Editing an antibody against a ribosomal subunit interface protein

The target is a ribosomal subunit interface protein from Alcaligenaceae: MQIQINTDSHIQSSTELRERATAIIQQELKHQQQHLTRVELHLSDVNSGKSGAADKRCLIEARPAGLNPLSAEHKAPDIQLAITEAARQLNRALNTAIAKANSK

The starting antibody Fv, with its heavy (H:) and light (L:) chains each numbered sequentially: VH: QVQLQQSGAELVRPGTSVKMSCKAAGYTDDYYIMGWIKQRPGHGLEWIGDIDTGDGKANYNEKFKVKATLTADTSSVTAYMQLSSLTSEDSAIYYCTRWLFSYSAYWGQGTLVTVSA VL: DIVMTQSPSSLAMSVGQKVTLSCKSSQSLSAGGKGFNYLAWYQQKPGQSPKMLVYFASKRASGVPDRFIGSGSGTDFTLTISSVQAEDLADYFCQQGYRITYTFGAGTKLELK

All structures and binding outcomes here are computational estimates, and none has been measured.

How does binding shift, if at all, with L:F56Y?

Prediction: It shifts upward, and this mutant becomes the reference. In CDR-L2, L:Phe56 rests against the target's Leu59 (residues without a prefix are always the target's). Tyrosine keeps that contact and adds hydrogen bonds to Glu61 and Ser71. The spot seems to suit a ring with a polar tip, which can cover the leucine while reaching its polar neighbours.

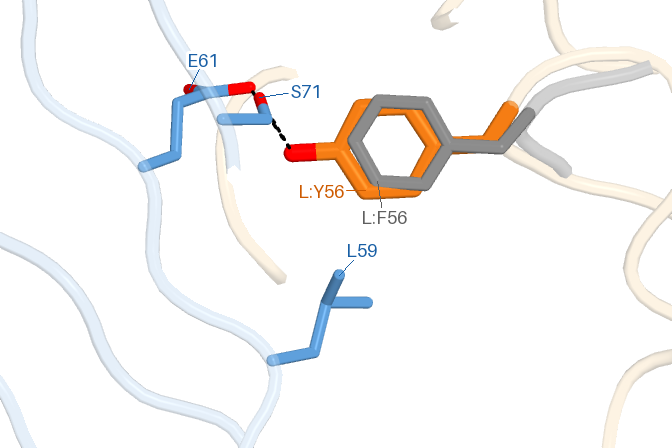
L:F56Y beside Leu59, Glu61 and Ser71, with the old side chain gray, the new one orange and the target's residues blue. Each close-up shows one of several predicted models, with close polar atoms joined by dashes; the discussion ignores those that don't recur across predictions.

Is H:D29T together with L:F36K likely to strengthen binding?

Prediction: No, it probably weakens it greatly, and both edits are dropped. In the reference, H:Asp29 of CDR-H1 hydrogen-bonds to Thr15 and touches Arg18, while L:Phe36 of CDR-L1 lies across Leu59, Ser71, Ala72 and Glu73. The mutant cannot be placed reliably on the target, so its contacts are unknown. Putting a charge on a partly hydrophobic patch is a plausible cause, but either edit could be responsible.

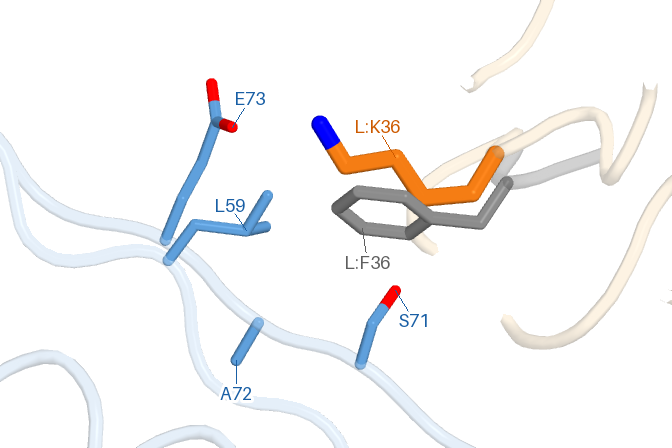
The site of L:F36K, with Leu59, Ser71, Ala72 and Glu73.

Might the mutant with H:Y32F and L:Y102F be expected to bind more poorly?

Prediction: Yes, poorer binding is expected, so the reference stands. The tyrosines, in CDR-H1 and CDR-L3, only graze Gln4 and Arg63 respectively. Without their hydroxyls the pose shifts: H:Phe32 brushes Arg38 and L:Phe102 meets Pro69. Salt bridges to Arg63 and Glu40 and a backbone hydrogen bond to Arg38 appear elsewhere, while hydrogen bonds to Gln2, Asn6 and Thr15 vanish. The trade looks unfavourable, though neither edit is tested alone.

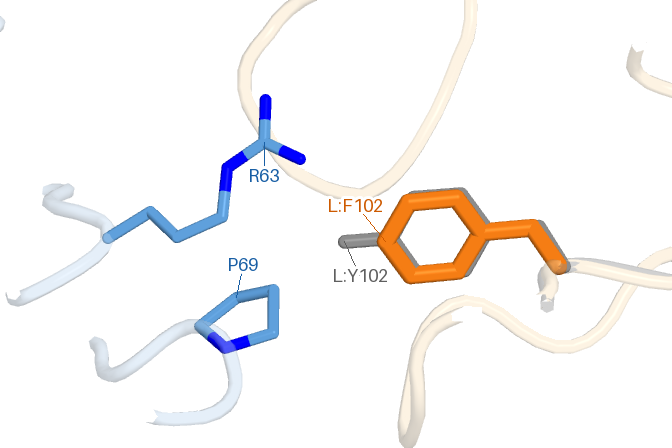
L:Y102F near Arg63 and Pro69, with the old binder laid onto the new pose.

What do H:Y31N and L:Y98L together do to complex formation?

Prediction: Complex formation is favoured, and both edits enter the reference. In CDR-H1, H:Asn31 keeps the tyrosine's backbone hydrogen bond to Gln4. In CDR-L3, L:Leu98 keeps the backbone hydrogen bond to Arg63 and the contact with Pro69, a natural partner for a nonpolar side chain, but gives up Asn68. L:Ala31 now touches Asn68, while the H:Asp29 bond to Thr15 and the L:Phe36 contact with Glu73 disappear. These contacts do not clearly explain the gain or assign it to either edit.

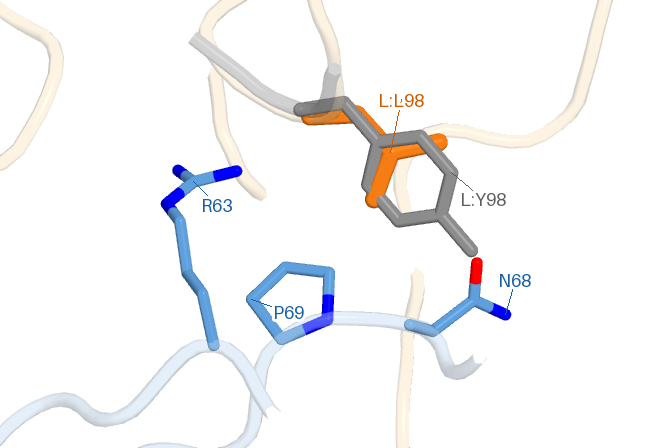
L:Y98L with Arg63, Asn68 and Pro69.

Which way does binding move, if at all, with L:K59W?

Prediction: It moves downward, and the lysine stays. L:Lys59 in CDR-L2 touches Leu59 and forms a salt bridge with Glu73, although it sits near the like charge of Arg57. Tryptophan lies against all of these, and H:Asp52 gains a salt bridge with Arg38 elsewhere. Pairing with Glu73 appears to be worth more than extra surface and relief from repulsion.

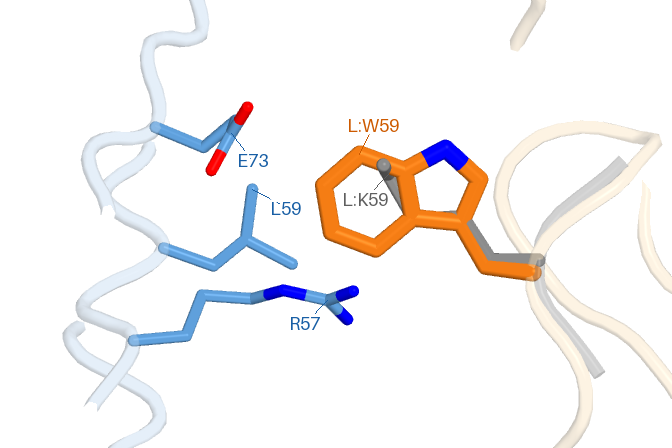
L:K59W among Arg57, Leu59 and Glu73.

Is H:W99R likely to strengthen binding?

Prediction: Yes, likely, and this mutant is the new reference. H:Trp99 in CDR-H3 hardly reaches Glu40, whereas arginine forms a salt bridge with it. L:Tyr55 also gains a hydrogen bond to His42. The charge pairing may help, but so may replacing a bulky, rigid ring with a flexible chain.

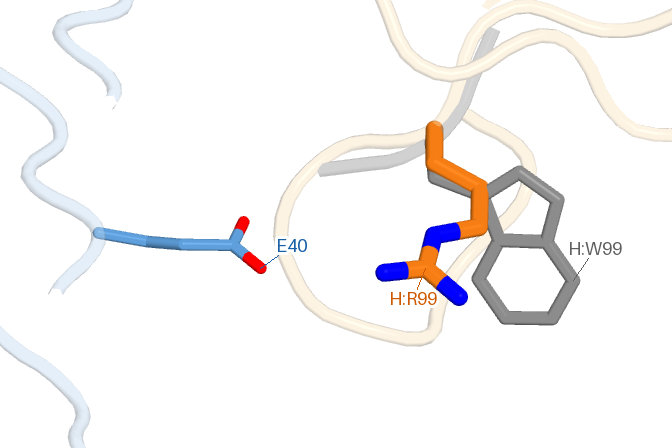
H:W99R next to Glu40.

Might H:L100K combined with L:L98W be expected to weaken binding?

Prediction: Yes, weaker binding is expected, and neither edit is kept. H:Leu100 in CDR-H3 sits against Asn6 and His42; lysine hydrogen-bonds to His42 but leaves Asn6. L:Trp98 retains the leucine's contacts and also reaches Asn68, which L:Ala31 no longer touches. L:Tyr38 gains contact with Glu61, and L:Tyr55 loses its hydrogen bonds to His42 and Arg57. Leucine may simply fit better at one or both sites.

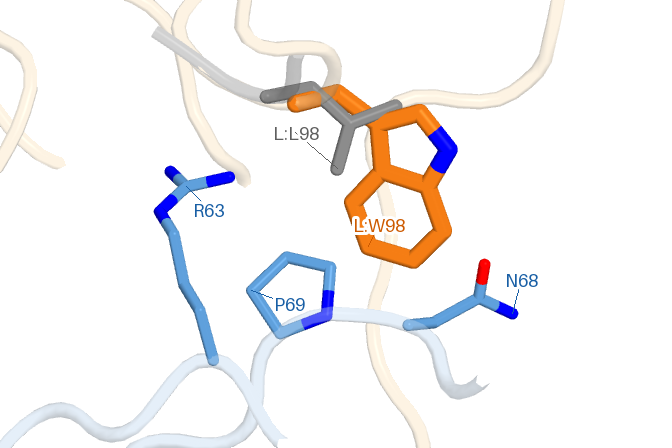
L:L98W with Arg63, Asn68 and Pro69.

What is the effect of L:Y55S on complex formation?

Prediction: It is left essentially unaffected, and the reference stays. The framework residue L:Tyr55 hydrogen-bonds to His42 and Arg57, while the much shorter serine makes no lasting contact. Those bonds seem to add little, perhaps because water can satisfy the same groups.

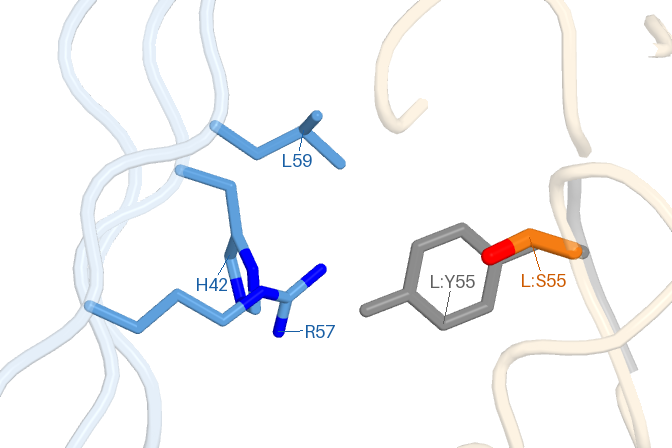
L:Y55S near His42, Arg57 and Leu59.

Does binding shift with H:D55N?

Prediction: It doesn't shift appreciably, so the aspartate is retained. Both side chains hydrogen-bond from CDR-H2 to Gln2. They are nearly the same shape, and a neutral glutamine has no evident need for a charged partner.

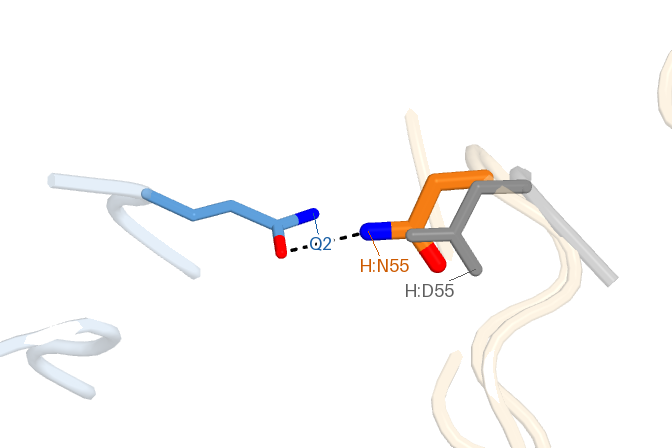
H:D55N beside Gln2.

Is L:R99E likely to strengthen binding?

Prediction: No, it is probably neutral, and the edit is set aside. L:Arg99 in CDR-L3 hydrogen-bonds to Asn68, whereas glutamate finds no stable partner. Tolerating both a lost bond and a reversed charge suggests that this side chain is peripheral.

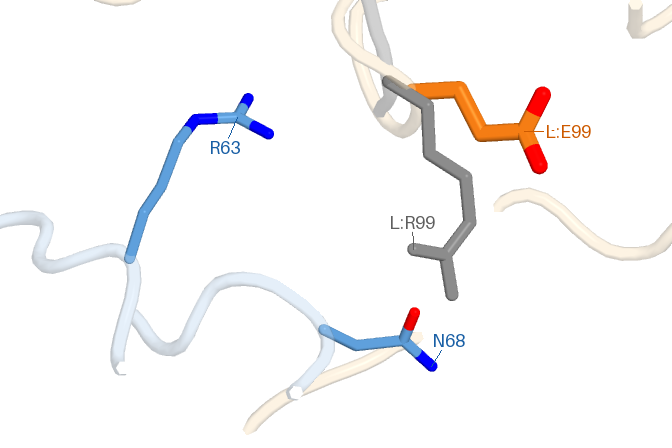
L:R99E near Arg63 and Asn68.

Might the H:S102G mutant be expected to bind more poorly?

Prediction: No, binding should be similar, and the reference is unchanged. In the reference, H:Ser102 of CDR-H3 only skims Arg63, and glycine makes equally faint contact with Glu61 and Arg63. The hydroxyl apparently has little to do here.

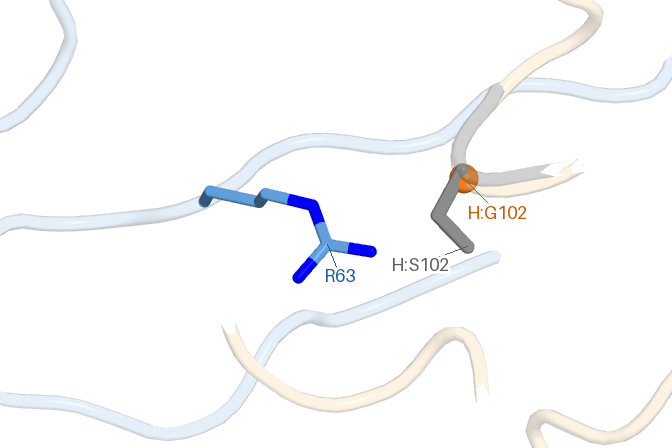
H:S102G close to Arg63.

How does L:Y102A affect complex formation?

Prediction: It has little effect and is not adopted. Alanine gives up the tyrosine's marginal contact with Arg63, while L:Tyr38 gains a hydrogen bond to the Pro69 backbone. Since the whole ring can go, a missing hydroxyl here is unlikely by itself to explain the earlier setback with H:Y32F and L:Y102F.

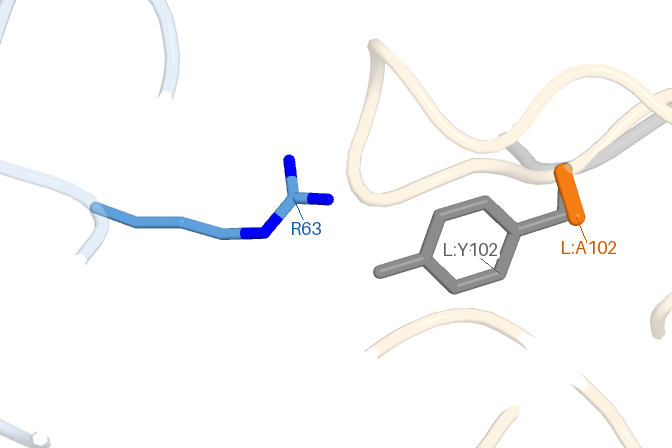
L:Y102A near Arg63.

How does binding shift, if at all, with H:F101K plus L:L98E?

Prediction: It shifts sharply downward, and both edits are discarded. H:Phe101 in CDR-H3 spreads over the strand residues Glu40, Leu41, His42, Leu59 and Glu61. Lysine keeps the backbone hydrogen bond to Glu40 and still touches both glutamates, but loses the rest. L:Glu98 preserves the leucine's contacts with Arg63 and Pro69. Elsewhere, H:Ser102 gains a hydrogen bond to Glu61 and L:Tyr55 loses its bond to His42. The missing ring is the likelier culprit, although a charge against Pro69 could also be costly.

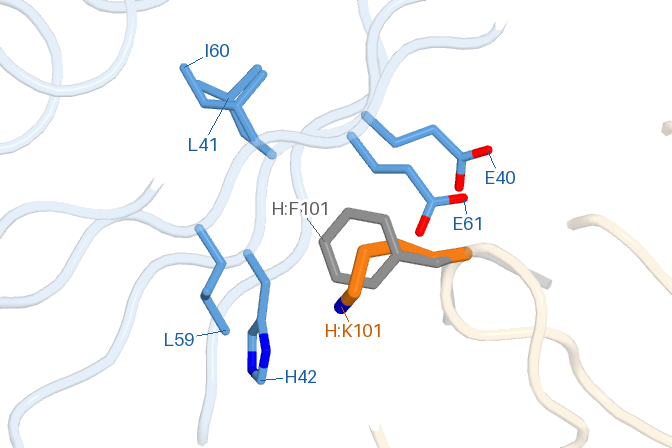
H:F101K with Glu40, Leu41, His42, Leu59, Ile60 and Glu61.

Is L:Y56R likely to strengthen binding?

Prediction: No, it probably weakens it a great deal, so the tyrosine remains. Arginine still touches Leu59 and forms a salt bridge with Glu73, but abandons the hydrogen bonds to Glu61 and Ser71 and brings positive charge near Arg57. L:Tyr55 loses its hydrogen bonds too, and L:Lys59 comes away from Leu59. Taken with the original phenylalanine, this suggests a site that wants an uncharged ring, preferably with a hydroxyl.

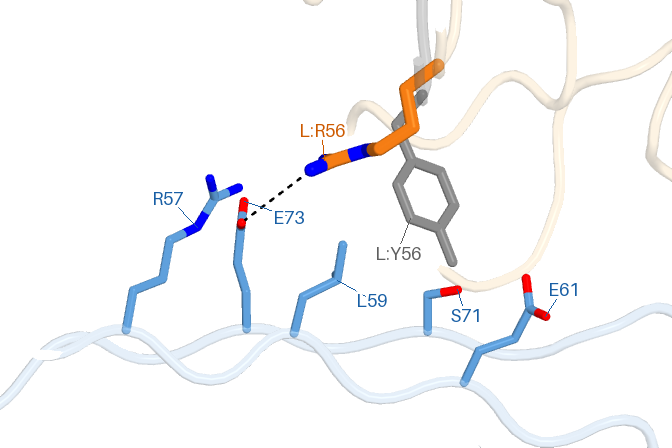
L:Y56R among Arg57, Leu59, Glu61, Ser71 and Glu73.

Might H:R99M be expected to weaken binding?

Prediction: No, binding should be similar, and arginine stays in the reference. Methionine gives up the salt bridge with Glu40 and makes only glancing contact with it and Asn6. The earlier gain from H:W99R may therefore owe more to replacing tryptophan with a slender, flexible chain than to charge.

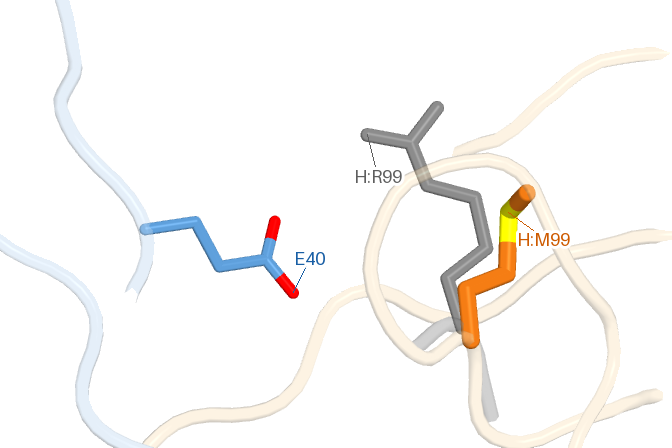
H:R99M next to Glu40.

What does H:I33V do to complex formation?

Prediction: It leaves it much the same, and isoleucine is kept. H:Ile33 in CDR-H1 leans on Arg38, while valine, a carbon smaller, only brushes Arg38 and Gln4. The hydrogen bond to Gln2 passes from H:Asp55 to H:Asp52. Close packing at this spot seems optional.

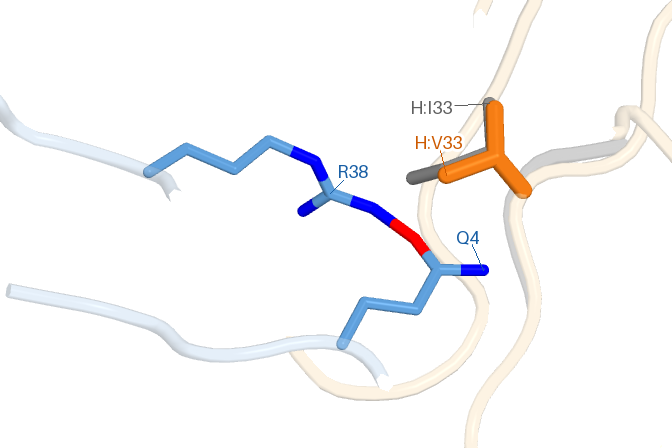
H:I33V near Gln4 and Arg38.

Does binding move either way with L:G32L and L:Y55F together?

Prediction: It doesn't move noticeably, and neither edit is carried forward. L:Gly32 in CDR-L1 grazes Pro69 and Leu70, and leucine grazes only Leu70. L:Phe55 exchanges the hydrogen bonds to His42 and Arg57 for contact with Leu59. L:Tyr38 gains a hydrogen bond to the Pro69 backbone, and L:Ala31 leaves Asn68. The edits could offset each other, but the result agrees with the tolerance seen for L:Y55S.

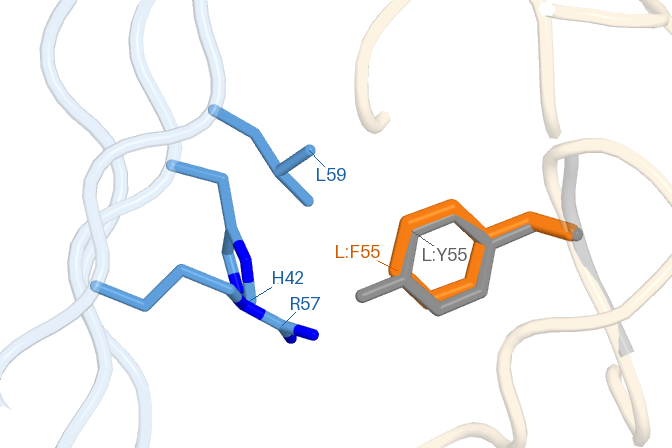
L:Y55F with His42, Arg57 and Leu59.

Is H:R98Q likely to strengthen binding?

Prediction: No, it is probably neutral, and the reference holds. H:Arg98 in CDR-H3 hydrogen-bonds to Asn6, which the shorter glutamine scarcely reaches. This looks like another dispensable polar contact.

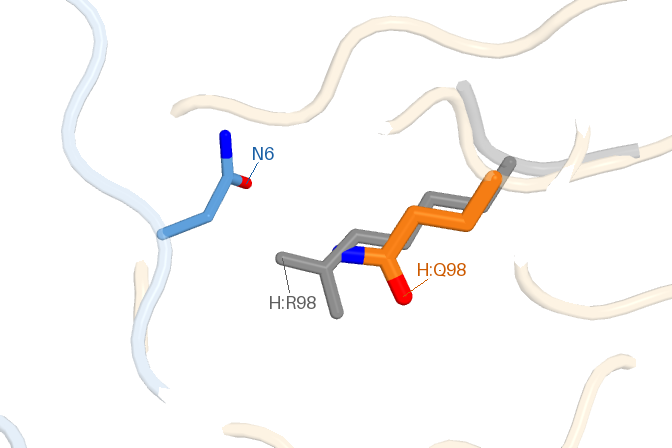
H:R98Q beside Asn6.

The best design overall carries H:Y31N, H:W99R, L:F56Y and L:Y98L. It is predicted to bind far better than the starting antibody, with a confidently modelled interface.

Its sequence is: VH: QVQLQQSGAELVRPGTSVKMSCKAAGYTDDNYIMGWIKQRPGHGLEWIGDIDTGDGKANYNEKFKVKATLTADTSSVTAYMQLSSLTSEDSAIYYCTRRLFSYSAYWGQGTLVTVSA VL: DIVMTQSPSSLAMSVGQKVTLSCKSSQSLSAGGKGFNYLAWYQQKPGQSPKMLVYYASKRASGVPDRFIGSGSGTDFTLTISSVQAEDLADYFCQQGLRITYTFGAGTKLELK

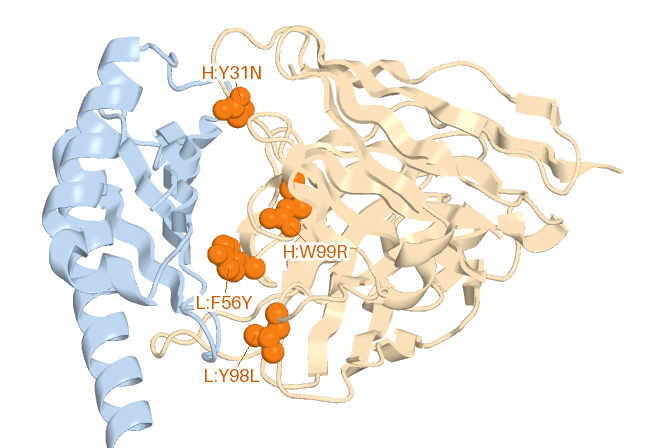
The whole final complex, with the target pale blue, the binder pale orange and the side chains that differ from the start shown as orange spheres.

The predictions favour aromatic cover for the target's strands around Leu59. The clearest case is L:Tyr56, whose hydroxyl also reaches Glu61 and Ser71. H:Phe101, spanning Glu40 to His42, Leu59 and Glu61, and L:Phe36, over Leu59, Ser71 and Ala72, look important as well, although each was changed only alongside another edit.

Around that core, they favour lysine at L:59 to pair with Glu73, and a flexible arginine or methionine at H:99 near Glu40. With less certainty, they support leucine at H:100 against Asn6 and His42, leucine at L:98 against Pro69, and asparagine at H:31, whose backbone bonds to Gln4. The salt bridges from H:Asp30 to Arg18 and from H:Asp52 to Arg38 are present but untested. The side-chain hydrogen bonds of L:Tyr55, L:Arg99 and H:Arg98 each appear expendable.

The predictions argue against tryptophan at L:59 or H:99, and above all against swapping a core aromatic for a positive charge. Every mutant that does so is expected to bind far worse, even when it gains a salt bridge.